The binder covers a mostly helical surface of the bacterial cell division protein ZapA, where nonpolar side chains lie among charged ones. All structures and binding effects here are computed, and none is measured.

Target: MPLVSINIANRTYELACGEGEEARVQELAAYVDEKVTDLRKQMPGAAEIKLVVFAALLLADESREARGIARQAETARASASDSADTLATALEELITSRVDKMSKKVSGAA

Starting antibody Fv: VH: EVQLVESGGGLVQPGGSLRLSCAASGFLFFIAFMNWVRQAPGKGLEWVGQIRNSFFDYTTHYAESVKGRFTISRDDSKNSLYLQMNSLKTEDTAVYYCARFRPFSPRAPDYWGQGTTVTVSS VL: DIVMTQTPLSLSVTPGQPASISCKSSQSLLDKKGISSLNWVLQKPGQSPQRLIYEASNRASGVPDRFSGSGSGTDFTLKISRVEAEDVGVYYCMQLLNLYTFGQGTKLEIK

Predicted starting complex, target first:
């Protein structure tokens, strides 16, 4: 099994991965490390483990919100039993509405 | 769904004190860095300050215009952010917004409350 | 302290015409990666602010492609290729390099 070398928070890890997965593992590690690096800039004296835990919790919370949006789209799809056009419109409208709603919440509009 | 709701605004005399609250829901409040931003009548936005989470000892930062007079605190058990305003001046009159700013890329002001109005007048 | 200066402070535009807003910082907003820590924020009438552009040139989710940001370091520009009625509001640039600072705002109105 191929080994892939990744670097997160100035520590190197070697992982055994499936053949052809090396690039994906490195891409995911770079994504995580980018978040840790951004947090380090704001808290340059903070312990690296604290930065990693903070990043992981933030990413996990975002994943939970994203899964909630996906479930809402799936529910709309499942209930649209009349036609493919009805299902496609419902999914498009649901996704568009959630994106618009998230944009308004970022602005704080009541 | 993320919501931020400010309260506690009102009329107060110069030299007085007022405490604002912000109730948060729909996200893990205890890990977030929270901010106060204000807007004086007919004026632009002004960042007031930030409080970090417990991982970073609830450290705070303030705009120079409010240092020594304003104190940001939070109660993670109540999902609440607070702004204690002391020695108020007429120039502190503003709508005060509670906000969550994303601390890593893409960095941005993610969510804002509706605001609460503070009027400092004789 | 980083000072953010916007011009113009007010802009009146005929629907369908372009609009351009300048933002200048007193010091470079480039981070170690060469990315400018500059956002554009829109506050529509009666609403709280909302994110428009991040990292100088990237549109936030749901922002129409008629909005574009450009510039680097100290000089930045927000452009609207064809102004629509819904674009009315106050536009702020915001630096995120060292804490946070807003520009004075540019009020966009429809003629």
């Amino acid at each position: 099994m191929p080994l892939v070398s990744i670097n997160i928070a100035n520590r190197t890890y070697e992982l055994a991965c499936g053949e052809g997965e090396e690039a994906r593992v490195q891409e995911l590690a770079a994504y995580v490390d980018e978040k840790v690096t951004d947090l380090r800039k704001q808290m340059p004296g903070a312990a690296e483990i604290k930065l990693v835990v903070f990043a992981a919790l933030l990413l996990a919370d975002e994943s939970r919100e994203a899964r909630g949006i996906a479930r809402q789209a799936e529910t709309a799809r499942a209930s649209a039993s009349d036609s493919a056009d009805t299902l496609a419109t419902a999914l498009e409208e649901l996704i568009t509405s959630r994106v618009d709603k998230m944009s308004k919440k970022v602005s704080g509009a009541a | 769904e993320v919501q931020l709701v400010e309260s506690g605004g009102g009329l107060v005399q110069p030299g007085g004190s007022l405490r604002l609250s912000c109730a948060a829901s729909g996200f893990l409040f205890f890990i977030a860095f929270m901010n106060w931003v204000r807007q004086a009548p007919g004026k632009g936005l002004e960042w007031v300050g930030q409080i970090r989470n417990s991982f970073f000892d609830y450290t705070t930062h303030y705009a120079e215009s409010v240092k020594g007079r304003f104190t940001i605190s939070r109660d993670d058990s109540k999902n609440s952010l607070y702004l204690q305003m002391n020695s108020l001046k007429t120039e502190d009159t503003a709508v005060y917004y509670c906000a969550r700013f994303r601390p890593f890329s893409p960095r941005a002001p993610d969510y804002w409350g509706q605001g609460t109005t503070v009027t400092v007048s004789s | 302290d980083i000072v953010m200066t916007q011009t113009p402070l007010s802009l009146s535009v005929t629907p369908g015409q372009p609009a351009s807003i300048s933002c200048k910082s007193s010091q470079s907003l480039l981070d170690k990666k060469g990315i400018s820590s500059l956002n554009w924020v829109l506050q529509k009438p009666g609403q709280s602010p909302q994110r428009l552009i991040y990292e100088a040139s990237n549109r936030a989710s749901g922002v129409p492609d008629r909005f574009s940001g450009s510039g680097s370091g100290t000089d930045f520009t927000l452009k609207i290729s064809r102004v629509e009625a819904e674009d009315v509001g106050v536009y702020y640039c915001m630096q995120l390099l060292n804490l946070y600072t807003f520009g004075q705002g540019t009020k966009l109105e429809i003629k």

H: and L: mark the antibody's heavy and light chains, and unprefixed residues belong to ZapA. Numbering runs sequentially along each chain.

## Step 1: H:30

The mutation is F to E at position H:30, in CDR-H1. The starting design cannot be placed reliably on ZapA, so the phenylalanine's contacts are unknown. Against the start, predicted binding is better, and the mutation is kept. The glutamate makes no lasting contact, leaving the gain unexplained.

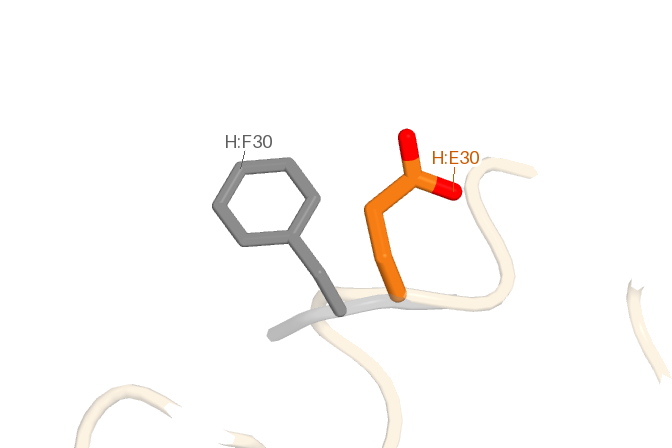
F to E at H:30, old side chain gray and new orange, with no target residue (blue elsewhere) near enough to draw. These views use one predicted model apiece and draw its polar contacts as dashes; the text counts only contacts that most of the models share.

## Step 2: H:31 and H:104

I to R at position H:31 alters a contact with L57 and L58. F to N at H:104, in CDR-H3, removes a ring lying among K35, D38, L39, A55, L58 and L59. With these changes, predicted affinity falls sharply. No reliable pose remains, perhaps because polar side chains suit these leucines poorly.

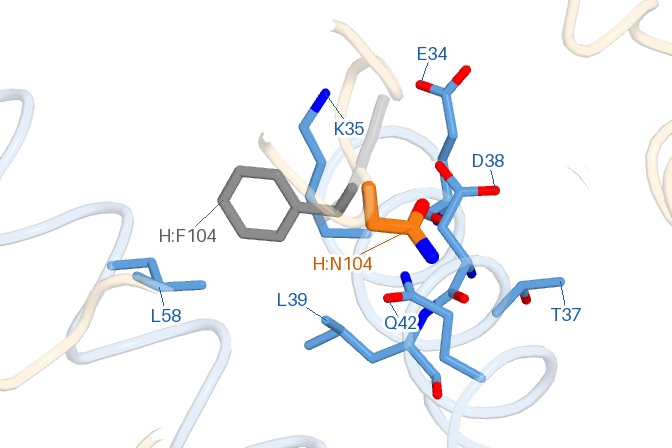
F to N at H:104, overlaid near K35, D38, L39 and L58.

## Step 3: H:102 and H:105

R to Y at position H:102 accompanies S to I at H:105. The arginine forms a salt bridge with E62, and the serine hydrogen-bonds to E34, K35 and D38. Under this pair, modelled binding is far worse. Placement becomes uncertain, and isoleucine may be too bulky for the serine's polar site.

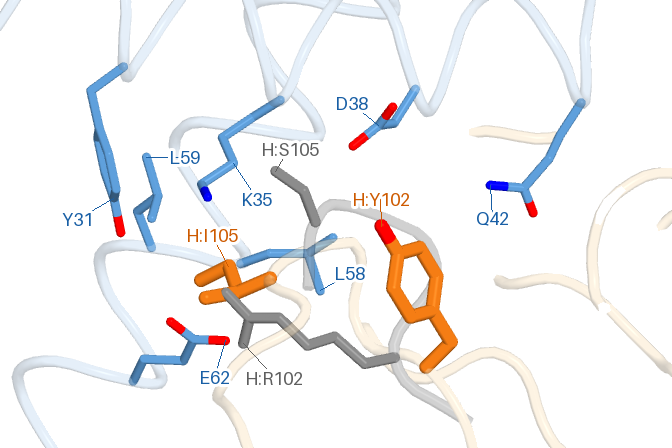
S to I at H:105 and R to Y at H:102, overlaid near K35, D38 and E62.

## Step 4: H:53 and H:103

N to W at position H:53, in CDR-H2, joins P to W at H:103. The asparagine grazes F54, while the proline rests on L39, F54 and L58 and hydrogen-bonds to Q42 through its backbone. Against the best design so far, predicted binding is far worse. No dependable pose emerges, possibly because two indoles crowd F54.

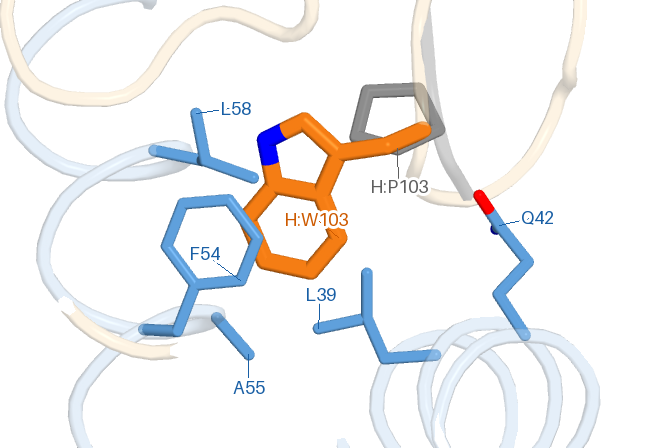
P to W at H:103, overlaid near L39, Q42, F54 and L58.

## Step 5: H:28 and L:30

The mutations are L to N at position H:28, whose backbone hydrogen-bonds to D61, and L to S at L:30, which has no lasting contact. With both, predicted affinity rises, and they carry forward. H:N28 hydrogen-bonds to D61, H:I31 shifts from L57 to D61, and L:S30 stays unengaged. An amide plausibly suits the carboxylate better, though neither mutation is tested alone.

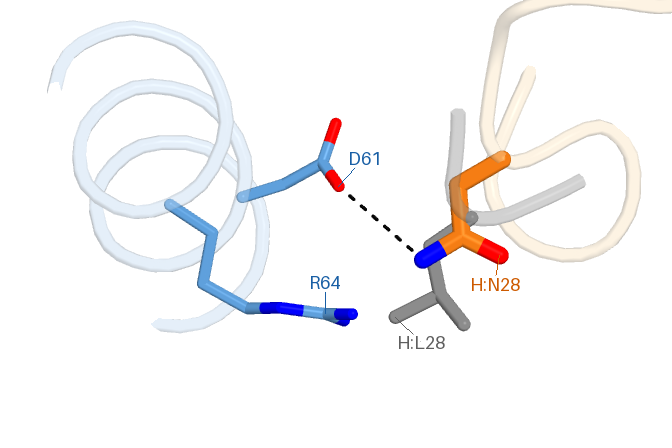
L to N at H:28, beside D61 and R64.

## Step 6: H:56

F to I at position H:56 replaces a CDR-H2 ring lying against M43, K50 and F54. Under this mutation alone, expected binding is far worse. The binder loses its defined placement, suggesting that the phenyl ring's shape matters beyond its nonpolar character.

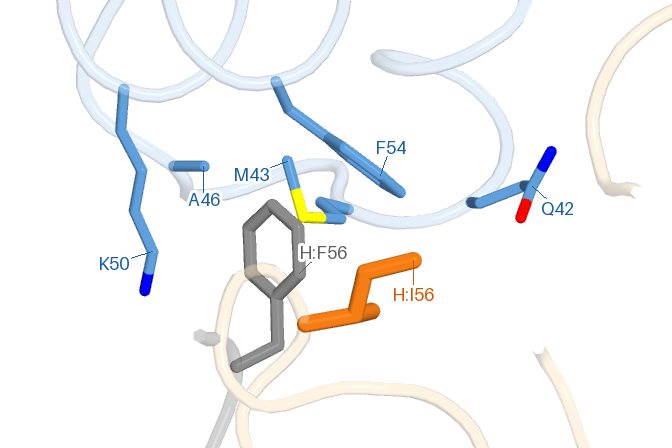
F to I at H:56, beside M43, K50 and F54.

## Step 7: H:33, H:52 and H:56

This step combines F to M at positions H:33 and H:56 with R to H at H:52. All three original residues touch M43, both rings meet F54, and the arginine hydrogen-bonds to the Q42 backbone. The variant's computed binding is far worse. It has no reliable pose. Flexible methionines may replace rings poorly, and histidine may not reach Q42.

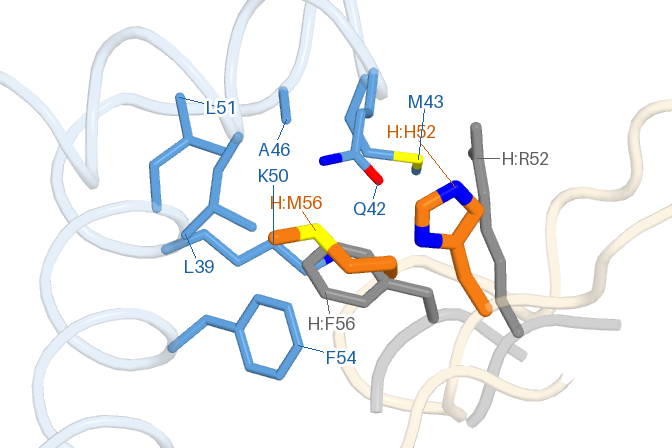
F to M at H:56 and R to H at H:52, near Q42, M43 and F54.

## Step 8: H:31 and H:104

I to V at position H:31 shortens a side chain touching L58 and D61. F to T at H:104 replaces the ring now against K35, L39, L58, L59 and E62. Through these changes, predicted affinity drops steeply. The pose is uncertain, perhaps from reduced nonpolar cover over L58.

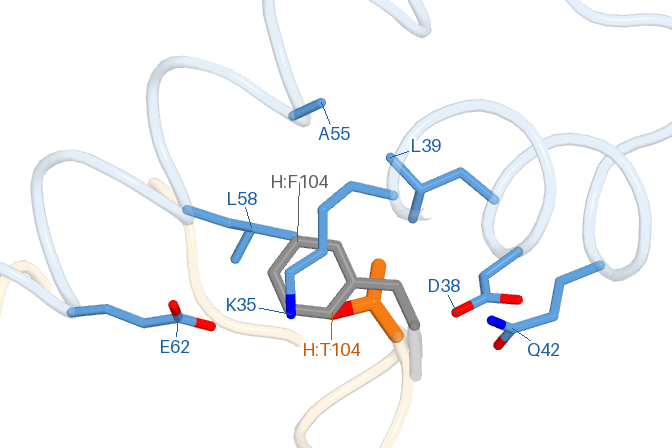
F to T at H:104, near K35, L39 and L58.

## Step 9: H:31 and H:53

I to Y at position H:31, which touches L58 and D61, comes with N to F at H:53, which skims F54. Under this pair, modelled binding is much worse. No convincing placement results, and the neighboring sites may lack room for two rings.

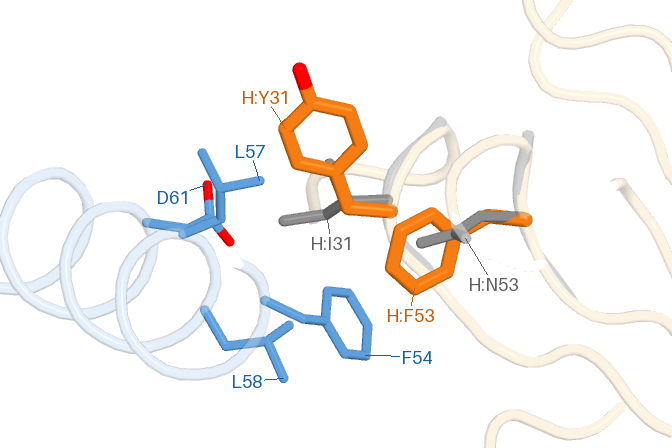
I to Y at H:31 and N to F at H:53, overlaid near F54, L57, L58 and D61.

## Step 10: L:34

G to A at position L:34 changes a CDR-L1 residue with no persistent contact. Compared with the best design so far, predicted binding is about equivalent, and glycine stays. Alanine is likewise unengaged. H:R107 gains a salt bridge to D38 while H:S105 trades its hydrogen bond there for packing, changes that may cancel.

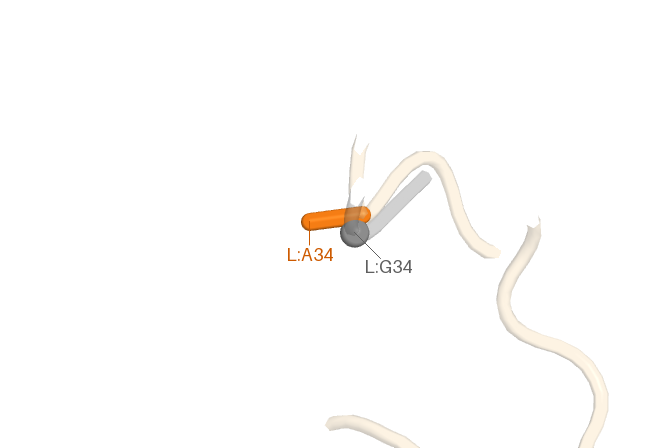
G to A at L:34, with no target residue close enough to draw.

## Step 11: H:33 and H:103

F to W at position H:33 enlarges a ring on M43 and F54, and P to Y at H:103 replaces the proline contacting L39, Q42, F54 and L58. With these mutations, expected affinity falls a long way. No dependable pose survives, again suggesting crowding around F54 or an altered loop shape.

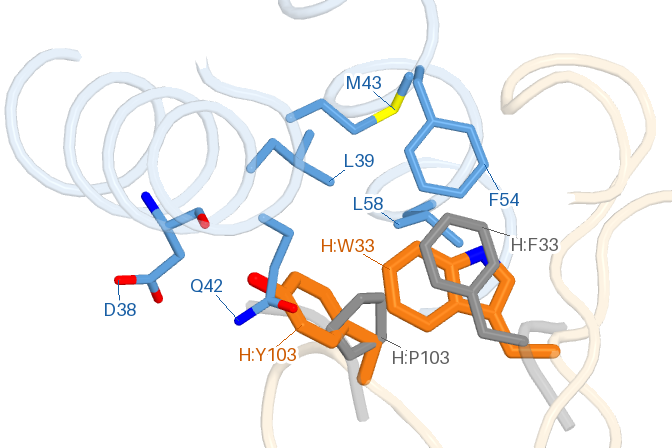
P to Y at H:103 and F to W at H:33, near L39, M43 and F54.

## Step 12: H:31, H:103 and H:105

The mutations are I to V at position H:31, P to Y at H:103 and S to Q at H:105. The first two sites share L58, and the serine bonds to E34, K35 and D38. Under all three, predicted binding is far worse. Placement is unresolved, perhaps because a bulkier CDR-H3 cannot approach closely.

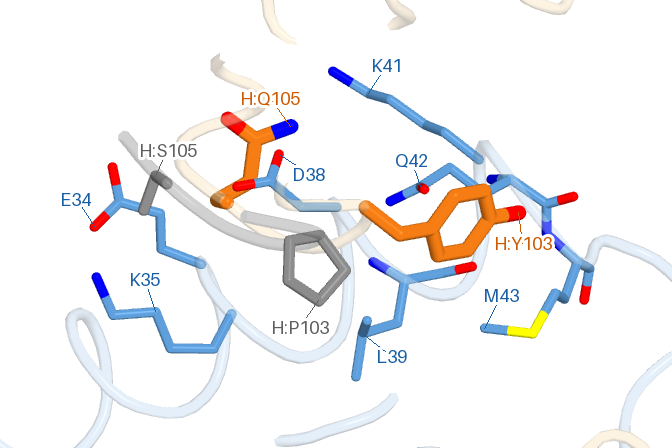
S to Q at H:105 and P to Y at H:103, overlaid near E34, D38 and Q42.

## Step 13: H:31, H:56 and L:33

I to S at position H:31 and F to W at H:56 alter contacts with L58 and D61, and with M43, K50 and F54, respectively. K to R at L:33 changes an unengaged residue. The variant's modelled binding is far worse. Its pose is unreliable, and disturbed heavy-chain packing seems the likelier cause.

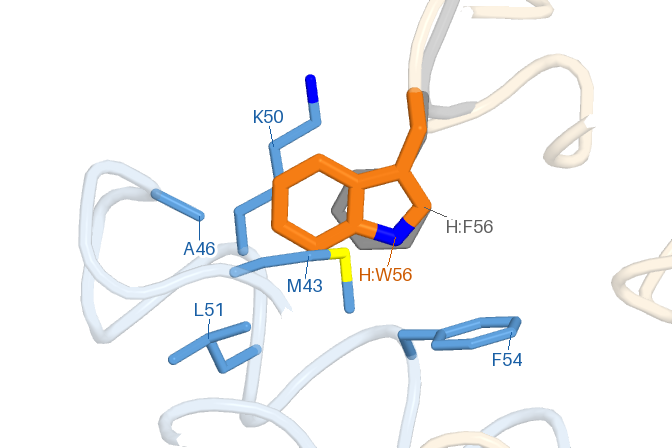
F to W at H:56, overlaid near M43, K50 and F54.

## Step 14: H:102, H:104 and H:105

R to N at position H:102, F to W at H:104 and S to E at H:105 replace residues engaging E62, the leucines around L58, and E34, K35 and D38. Through these mutations, predicted affinity falls sharply. No clear pose remains. Glutamate may repel E34 and D38, and tryptophan may be oversized.

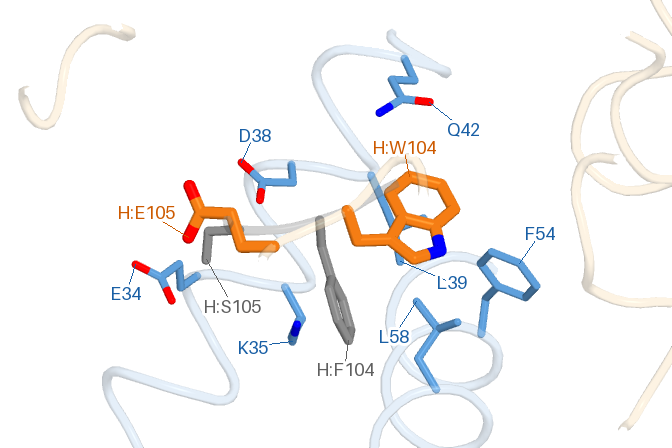
F to W at H:104 and S to E at H:105, near E34, D38 and L58.

## Step 15: H:53, H:104 and L:96

This step combines N to V at position H:53, F to V at H:104 and L to I at L:96. The asparagine grazes F54, the ring touches K35, L39, L58, L59 and E62, and the CDR-L3 leucine has no lasting contact. Under these mutations, predicted binding is better, and all three are kept.

H:V53 and H:I31 now rest on F54, H:V104 sits against K35, D38, L39 and L58, and L:I96 stays unengaged. H:R102 loses its salt bridge, and H:S105 retains only backbone bonds to K35 and D38. Better nonpolar fit may outweigh those losses, but no single mutation can be credited.

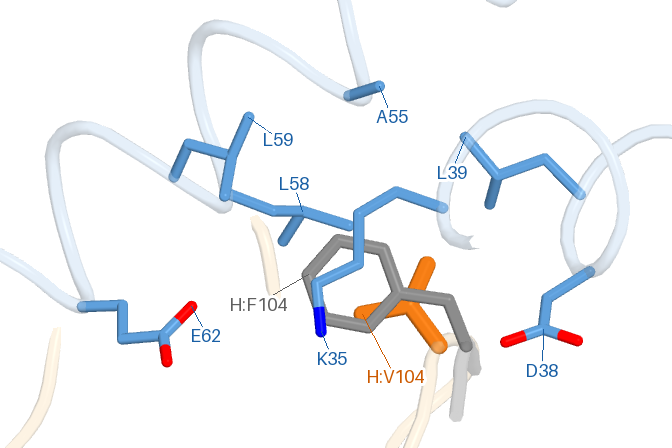
F to V at H:104, among K35, D38, L39 and L58.

## Step 16: H:28 and L:35

N to H at position H:28 replaces a hydrogen-bond partner of D61, alongside I to V at the unengaged L:35. Against the best design so far, computed binding is about the same, and neither is kept. Histidine only brushes D61 and R64, and valine makes no lasting contact, so that hydrogen bond appears dispensable.

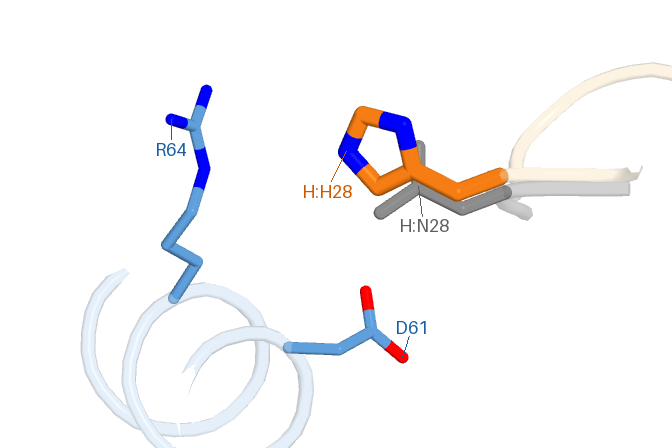
N to H at H:28, beside D61 and R64.

## Step 17: H:56

F to R at position H:56 replaces the ring against M43, K50, L51 and F54. With this one change, predicted affinity drops steeply. The binder cannot be placed reliably, probably because it loses the ring's fit and brings positive charge near K50.

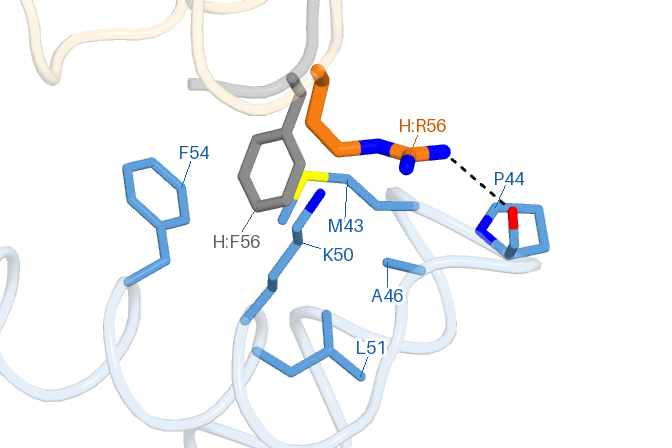
F to R at H:56, near M43, K50, L51 and F54.

## The resulting design

The best design overall comes from step 15 and includes the mutations of steps 1 and 5. It is predicted to bind far better than the start, with moderate confidence in its interface.

Final sequence: VH: EVQLVESGGGLVQPGGSLRLSCAASGFNFEIAFMNWVRQAPGKGLEWVGQIRVSFFDYTTHYAESVKGRFTISRDDSKNSLYLQMNSLKTEDTAVYYCARFRPVSPRAPDYWGQGTTVTVSS VL: DIVMTQTPLSLSVTPGQPASISCKSSQSLSDKKGISSLNWVLQKPGQSPQRLIYEASNRASGVPDRFSGSGSGTDFTLKISRVEAEDVGVYYCMQILNLYTFGQGTKLEIK

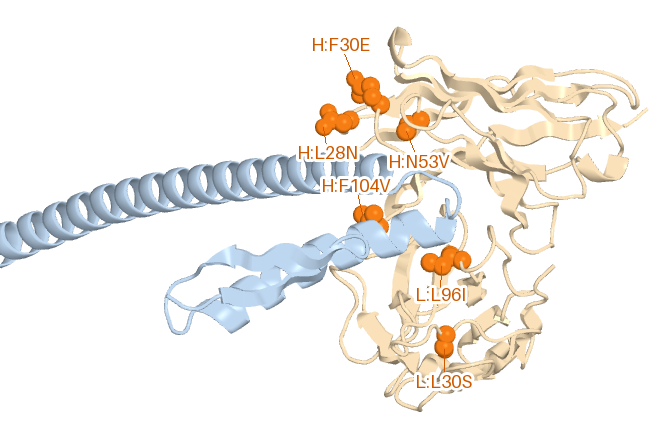
The final complex, with ZapA pale blue, the binder pale orange and side chains that differ from the start as orange spheres.

The predictions favor a heavy-chain interface with closely fitted nonpolar groups over L39, M43, F54 and L58. Phenylalanine at H:56 has the clearest support, since two separate single mutations there are very costly. Evidence elsewhere comes mostly from combinations. It favors aliphatic residues at H:31 and H:53, phenylalanine at H:33, proline at H:103, and valine or phenylalanine at H:104.

At the polar rim, the predictions favor H:R52 reaching the Q42 backbone and a small serine at H:105 beside K35 and D38, while asparagine or histidine serves at H:28. The light chain contributes a salt bridge from L:D31 to K41. They disfavor combinations that add large rings at H:53 or H:103, polar groups at H:31 or H:104, or bulk or negative charge at H:105.